# Nanobody variants against ribosomal RNA large subunit methyltransferase H

Target, from Alphaproteobacteria: MKIIIFAFGSFNNSPYKIIFEEFIKRITFKIELRELKLKNANNLNSDLLKQKECEIILNNIKKDDVIIALDEKGKQLDSVEFSKIINNYRINCSRDIIFILGGADGLDQMIIKRANLVMSLSKMTLPHLMARIVLIEQIYRAQTIINNHPYHRV

Starting nanobody, numbered sequentially: QVQLQESGGGLVQAGGSLKLSCTASGLISSLQAMGWFRQIARKKREFVASIEIVLGKKNYLDSVKGRFIISRDDAKNTLYLQMNSLKPEDTAVYYCAASKTLIASLSEEWFDYWGQGTQVTVSS

The two are predicted to dock like this:
């Protein structure tokens, strides 16, 4: 079982890349980030961009993969709840767990309907690179809760 | 494929109680949530209650909150709806439903599997 994060666009030389990599080092699960790319994205309107991103995502997942879609209107979980869900998937699923971060315009409804969980990181709007940091920190935190590490207090 | 079978419906006087059951079979490991919907004659089905499989969180239609109790027996793969203090307006066909997706929305479009329904009639 592997955790895969799908996101559009690259960190490039962003300071966020360093922070992301520090959390990756602390995570003992097999985990990777896949930076998906959409050609000529700046020339597409919101609906067409979401449709093209959806096509790329669907071509990169398997039928039995566990899909966690991140959407602003998704279910809000506290860190303990998130850890319980992740642990349940880890124990009961031999397939990959795929987190999907949409582009600036969110996720196509086909992805939302395919997902096993539709969750939100915040009611507040987050920049896309910041969203990656929040996600990887919460995955690390979920690991620490599962393993009773004192990083998560209360 | 998941199959859902309801039982426990019937006729009851106002103020009375009924307990509905729904047994799930097939690929039940894929389920993230289960719930009850009801259809009053010639109206759209409305959400009544749901329970999340992993977290155990329960949600209720406001008009049944405090009167209806949803629960689940994992060993028997059976969903229950204990209906207390029944009113004539609770008269409906009650459907068991299950979803592969955990999401904040409680609308029927998110439920992938449905039972045949069981009639509950509350006389005044």
């Amino acid at each position: 079982m592997k955790i895969i994060i799908f996101a559009f666009g690259s960190f490039n030389n962003s300071p966020y890349k360093i922070i992301f990599e520090e959390f990756i080092k602390r995570i003992t699960f097999k985990i990777e980030l896949r930076e998906l790319k959409l050609k000529n994205a700046n020339n597409l309107n919101s609906d067409l961009l979401k449709q093209k991103e959806c096509e790329i995502i669907l071509n990169n997942i398997k039928k039995d993969d566990v899909i966690i879609a991140l959407d602003e209107k998704g279910k809000q979980l506290d860190s303990v709840e998130f850890s319980k869900i992740i642990n349940n998937y880890r124990i009961n699923c031999s397939r990959d767990i795929i987190f999907i971060l949409g582009g600036a315009d969110g996720l196509d409804q086909m992805i939302i309907k395919r997902a096993n969980l539709v969750m939100s990181l915040s009611k507040m709007t987050l920049p896309h690179l910041m969203a990656r940091i929040v996600l990887i920190e919460q995955i690390y935190r979920a690991q620490t809760i599962i393993n009773n590490h004192p990083y998560h207090r209360v | 494929q998941v199959q859902l079978q309801e039982s426990g419906g019937g006729l009851v006087q106002a103020g009375g109680s009924l307990k509905l059951s729904c047994t799930a079979s097939g690929l039940i490991s894929s389920l993230q949530a289960m719930g009850w919907f009801r259809q009053i004659a010639r109206k759209k089905r409305e959400f009544v209650a749901s329970i999340e499989i992993v977290l155990g969180k329960k949600n209720y239609l406001d008009s049944v909150k405090g009167r209806f109790i949803i629960s689940r027996d994992d060993a028997k793969n059976t969903l229950y709806l204990q209906m207390n203090s029944l009113k004539p307006e609770d008269t409906a066909v009650y459907y068991c439903a299950a979803s592969k997706t955990l999401i904040a929305s409680l609308s029927e479009e998110w439920f992938d599997y449905w039972g045949q329904g069981t009639q509950v009639t509350v006389s005044s």

All structures here were modelled rather than measured, so every effect on binding is a prediction.

## V54R, L55D, K57R and L102F

After V54R, L55D, K57R and L102F, the binder was predicted to bind far more loosely than the starting design. No reliable pose emerged. Originally, V54 and L55 in CDR2 lay against the target helix carrying I85, K57 formed a salt bridge with target E81, and L102 in CDR3 rested on target K75 and L117. Charging the hydrophobic pair may have hurt, but no edit was isolated.

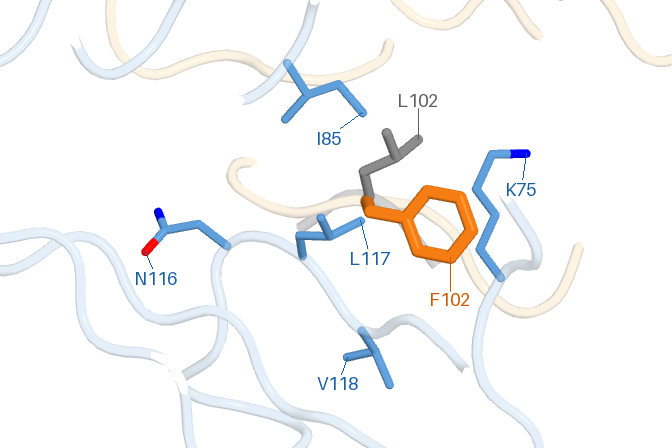
L102F laid onto the earlier pose near target K75, I85 and L117, with the old side chain gray, the new one orange and target residues blue. Throughout, dashed lines are the polar contacts of just the one model drawn; the description keeps to bonds found in a majority of the models.

## V54S

The predicted affinity of the V54S variant came out far behind the starting design. Valine had touched target I85 and N88, whereas serine left the binder without a dependable pose. A small polar side chain probably could not cover this partly hydrophobic patch.

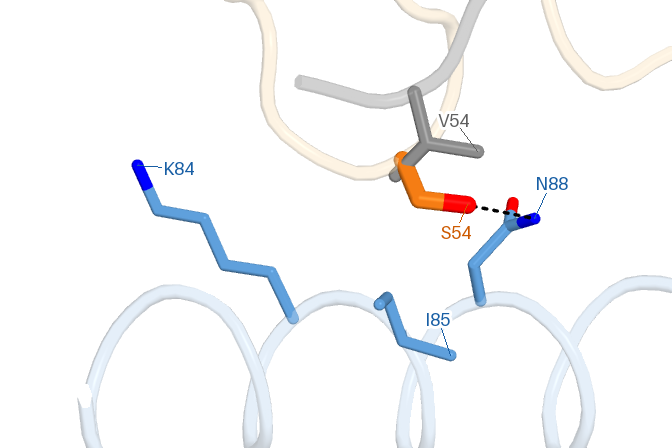
V54S beside target K84, I85 and N88.

## V54I

When V54I went into the binder, predicted affinity rose. Isoleucine kept the contacts with target I85 and N88 and also reached Y89. Its extra carbon likely filled more of the helix surface while preserving valine's branched shape. This became the best design so far.

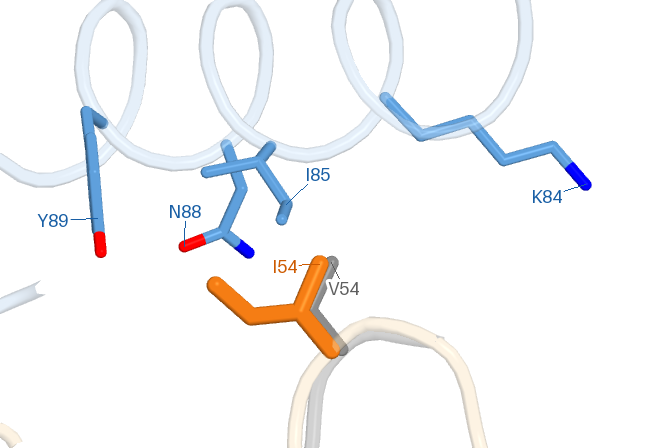
V54I beside target I85, N88 and Y89.

## L55A, T101K, L102Y and W110Q

With L55A, T101K, L102Y and W110Q installed, the model indicated a far inferior binder. It could not be placed reliably. Besides altering both leucines, the edits removed T101, which hydrogen-bonded to the backbone of target A115, and W110, which covered target I112 and K113. Any of these losses could have contributed, and the edits were dropped.

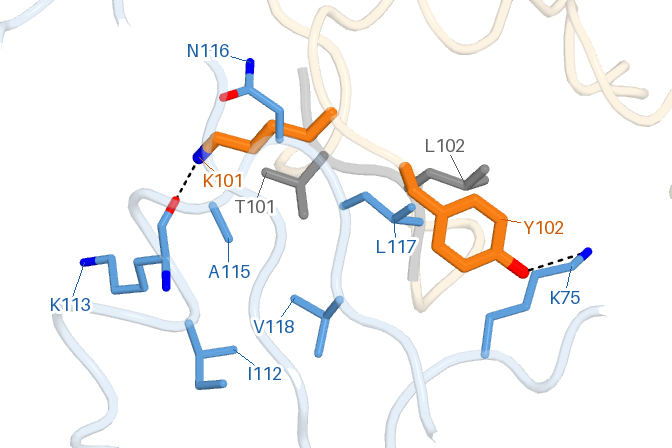
L102Y and T101K near target K75, A115 and L117.

## Q32N, E52Q, I54T and L102V

After Q32N, E52Q, I54T and L102V, predicted binding was much looser. The pose became uncertain. Q32 in CDR1 had hydrogen-bonded to target Y89, and E52 in CDR2 had paired with target K75. Shortening one, neutralizing the other and trimming the hydrophobic side chains at 54 and 102 were all plausible causes. None was kept.

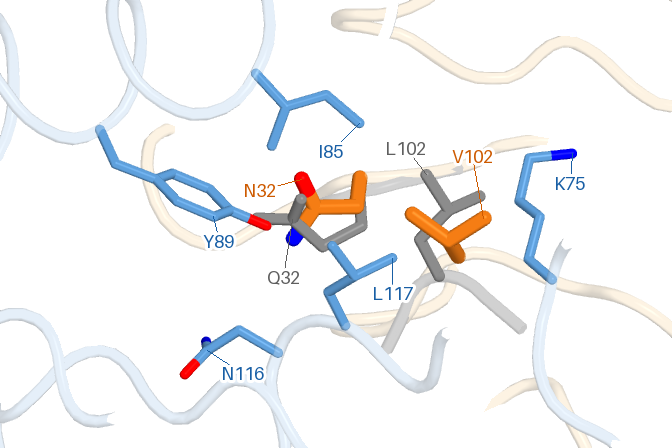
L102V and Q32N laid onto the earlier pose near target Y89, N116 and L117.

## Q32T and W110Q

The Q32T and W110Q variant came out far behind the best design so far in predicted affinity. T32 lost the hydrogen bond to target Y89 and only grazed N116, while Q110 gave up tryptophan's contacts with target I112 and K113. Binder K57 also lost its salt bridge. A new hydrogen bond from T101 to the target's K113 backbone apparently could not compensate.

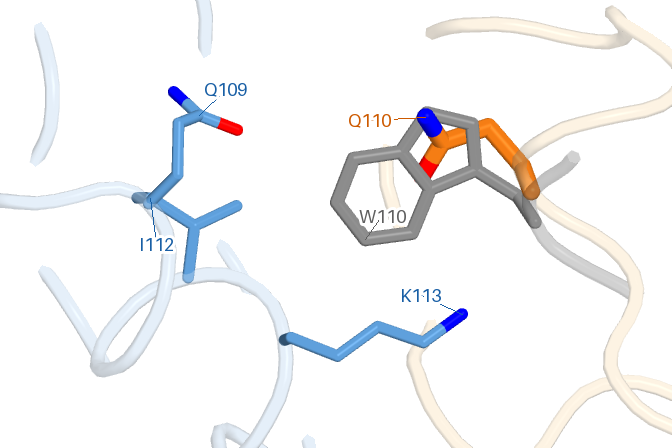
W110Q beside target Q109, I112 and K113.

## A33E and I103Y

When A33E and I103Y were introduced, computed affinity rose. Position 33 in CDR1 made no lasting target contact either way. In CDR3, Y103 kept isoleucine's contact with target V118 and extended to G74, where the absence of a side chain could suit a flat ring. T101 also gained a hydrogen bond to the target's K113 backbone. Neither edit was tested alone, and both joined the best design so far.

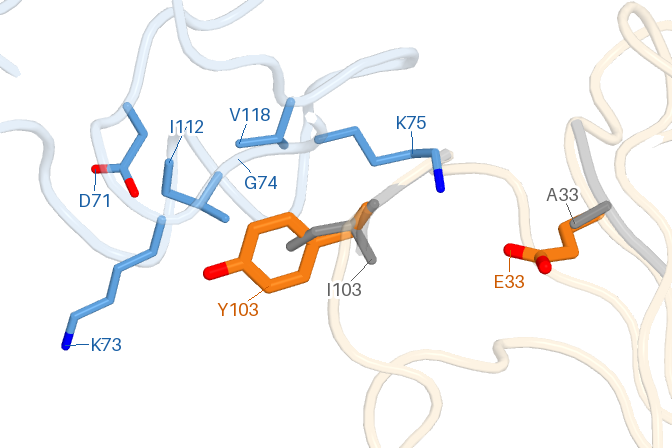
I103Y and A33E, with target K73, G74 and V118.

## K58T

With K58T installed, the model indicated a roughly equivalent binder. Neither lysine nor threonine at this CDR2 position steadily touched the target, which probably explained the indifference. The best design so far retained K58.

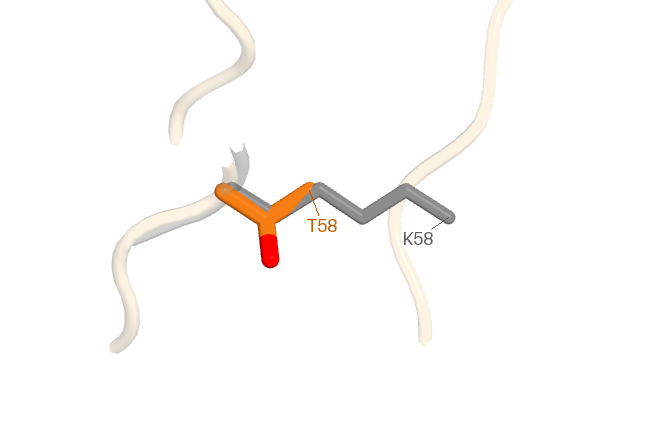
K58T, with no target residue close enough to draw.

## Q32L and Y103Q

After Q32L and Y103Q, the binder was expected to bind more loosely. L32 still touched target N116 but could not hydrogen-bond to Y89, and binder I54 lost Y89 too. Q103 retained target V118 but not G74, and T101 lost its bond to the target's K113 backbone. Both edits may have contributed, and both were discarded.

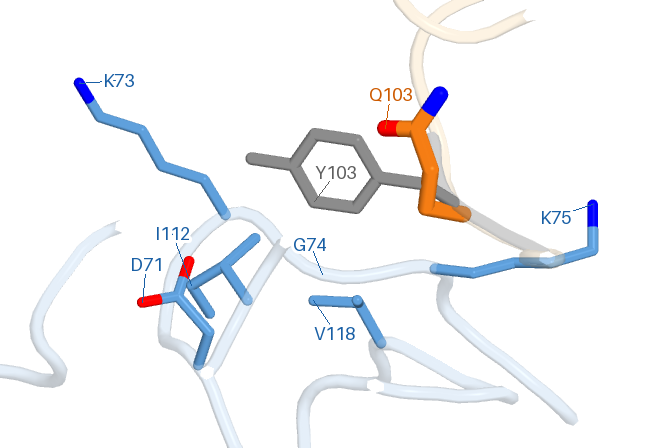
Y103Q near target G74 and V118.

## L102R

The predicted affinity of the L102R variant fell far behind the best design so far. Arginine preserved the contacts with target K75 and L117 and the backbone-to-backbone hydrogen bonds with target N116 and V118, while Y103 even gained target I112. However, it placed a positive charge beside target K75. Repulsion, together with the cost of putting charge into a hydrophobic site, was the likely explanation.

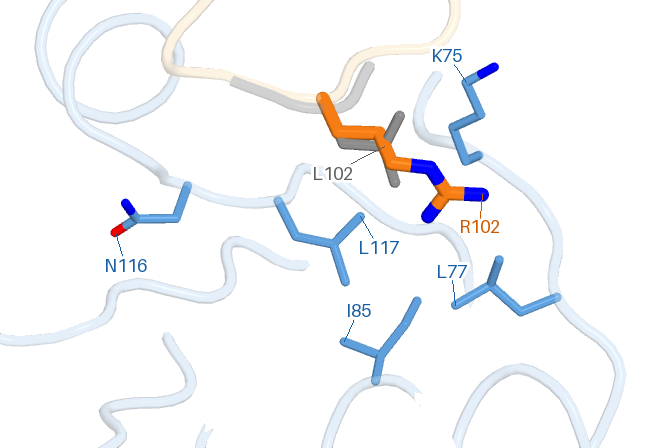
L102R among target K75, L77, I85 and L117.

## I54Y, L55R, K100Q and A104N

When I54Y, L55R, K100Q and A104N went in, predicted affinity fell sharply. Y54 kept target N88 but lost I85 and Y89. R55 formed a salt bridge with target E81 as binder K57 lost its own, and it sat near the like charge of target K75.

In CDR3, position 100 still only brushed the target. N104 settled against target G74 and K75, and Y103 added contacts with target K75 and I112. The CDR2 disruption plausibly outweighed these gains, and the variant was dropped.

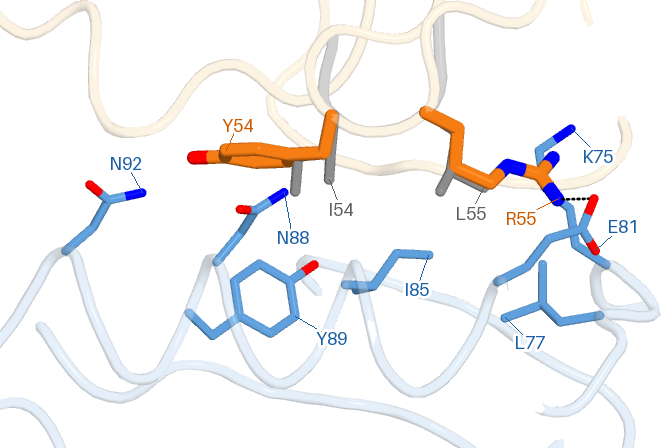
L55R and I54Y near target K75, E81, I85 and N88.

## I54L, T101G, L102F and A104N

With I54L, T101G, L102F and A104N installed, the prediction was a far inferior binder. No trustworthy pose remained. Glycine removed the hydroxyl that had bonded to the backbone of target K113 and A115, while L54 and F102 reshaped hydrophobic contacts. The cause could not be singled out, and nothing was kept.

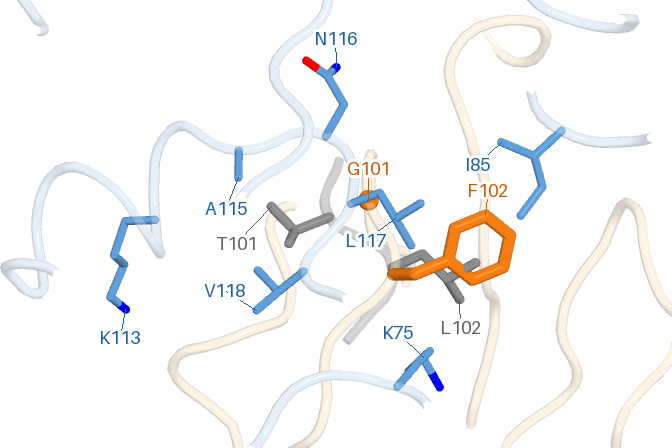
L102F and T101G near target K113, A115 and L117.

## Q32R, L55I, K57D and L102I

After Q32R, L55I, K57D and L102I, the binder was predicted to bind far more weakly. Its placement was again unreliable. K57D put a negative charge where lysine had paired with target E81, and Q32R replaced the partner of target Y89. The isoleucines kept hydrophobicity but moved the branch point, with unknown individual effects. All were discarded.

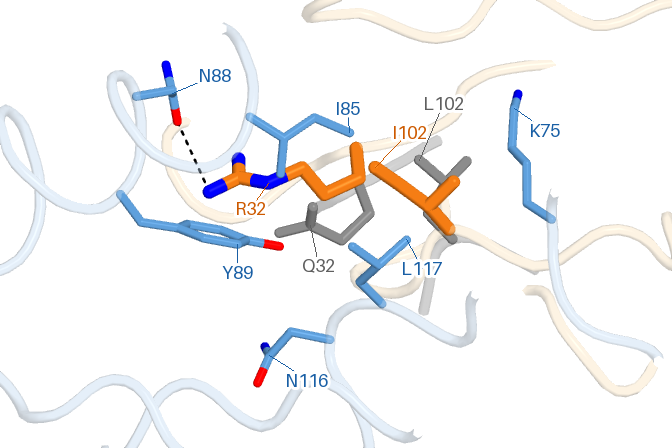
L102I and Q32R near target I85, Y89 and L117.

## E52D and Y103S

The E52D and Y103S variant trailed the best design so far in computed affinity. D52 maintained the salt bridge with target K75. S103 touched target V118 but no longer G74, and both T101 and W110 lost hold of target K113. As with Y103Q, the missing ring may have loosened CDR3, although a cost from the shorter acid remained possible.

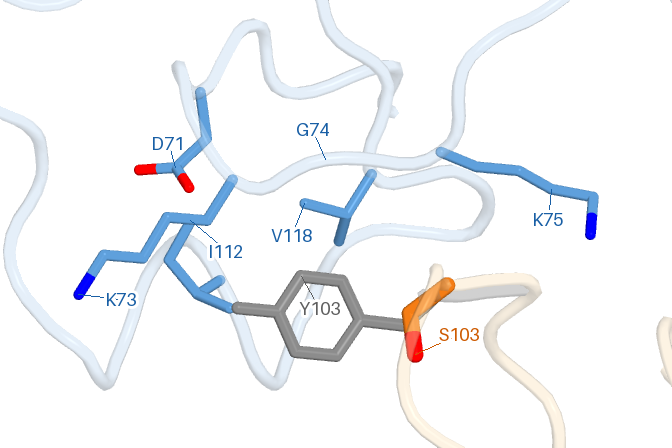
Y103S near target G74 and V118.

## L55K and A104W

When L55K and A104W were put in, predicted affinity dropped steeply. The model found no convincing pose. Leucine had lain against target E81, K84 and I85, so lysine brought charge to a partly hydrophobic site. Alanine had only skimmed the target's K73–K75 loop, where tryptophan may have been too bulky. Neither edit was kept.

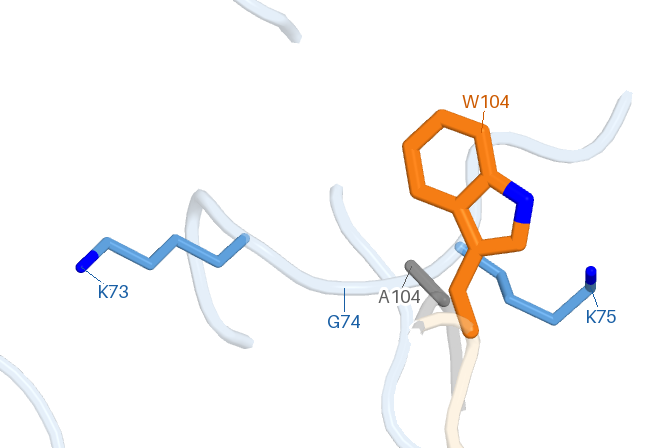
A104W laid onto the earlier pose beside target K73, G74 and K75.

## G56K, K58T, S99A and A104S

With G56K, K58T, S99A and A104S installed, the model indicated a superior binder. Positions 56, 58 and 99 made no persistent target contact before or after, and K58T alone had been about neutral. S104 hydrogen-bonded to the backbone of target K73 and rested against K75. A small hydroxyl plausibly suited this loop, though the edit was not isolated. All four were carried forward.

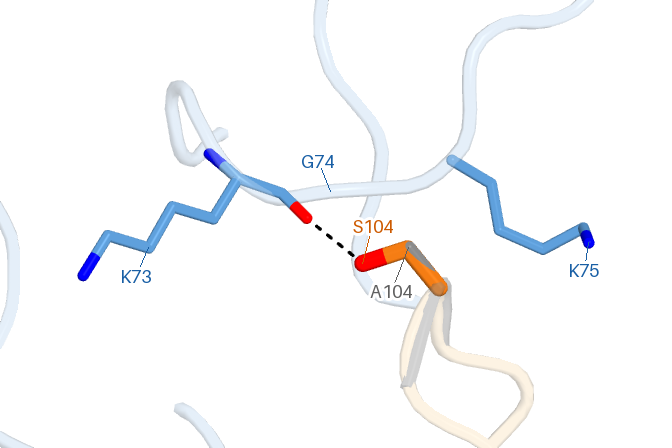
A104S beside target K73, G74 and K75.

## The final design

The last variant was the best overall, carrying A33E, V54I, G56K, K58T, S99A, I103Y and A104S. It was predicted to bind far better than the start, with a confidently modelled interface.

Final sequence: QVQLQESGGGLVQAGGSLKLSCTASGLISSLQEMGWFRQIARKKREFVASIEIILKKTNYLDSVKGRFIISRDDAKNTLYLQMNSLKPEDTAVYYCAAAKTLYSSLSEEWFDYWGQGTQVTVSS

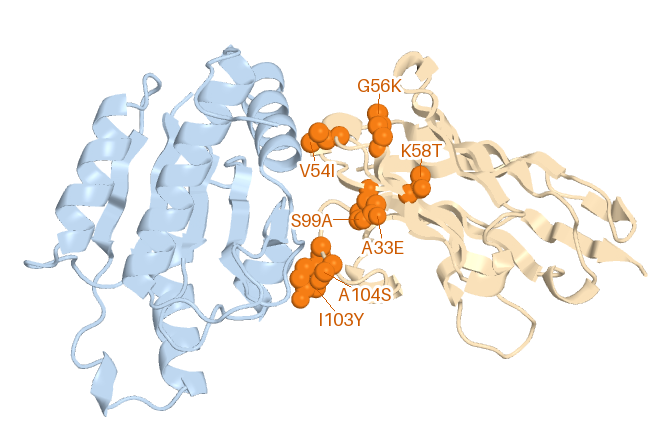
The final complex, with the target pale blue, the binder pale orange and side chains that differ from the start as orange spheres.

## What the target wants

On the target's E81–Y89 helix, the predictions favored hydrophobic binder residues, with isoleucine at 54 and leucine retained at 55. Around them, they favored an acid at 52 for target K75, lysine at 57 for target E81 and glutamine at 32 for target Y89.

In CDR3, they favored L102 against target L117, with its backbone paired to N116 and V118. The best design also had hydroxyls at 101 and 104 for the target's backbone, tyrosine at 103 over target G74 and V118, and tryptophan at 110 over target I112 and K113.

The clearest things to avoid, each predicted to be very costly alone, were serine at 54 and arginine at 102. Other replacements of L102, and all those of Q32, L55, K57, T101 and W110, fared poorly too, but only in combinations, so the evidence for those preferences was weaker.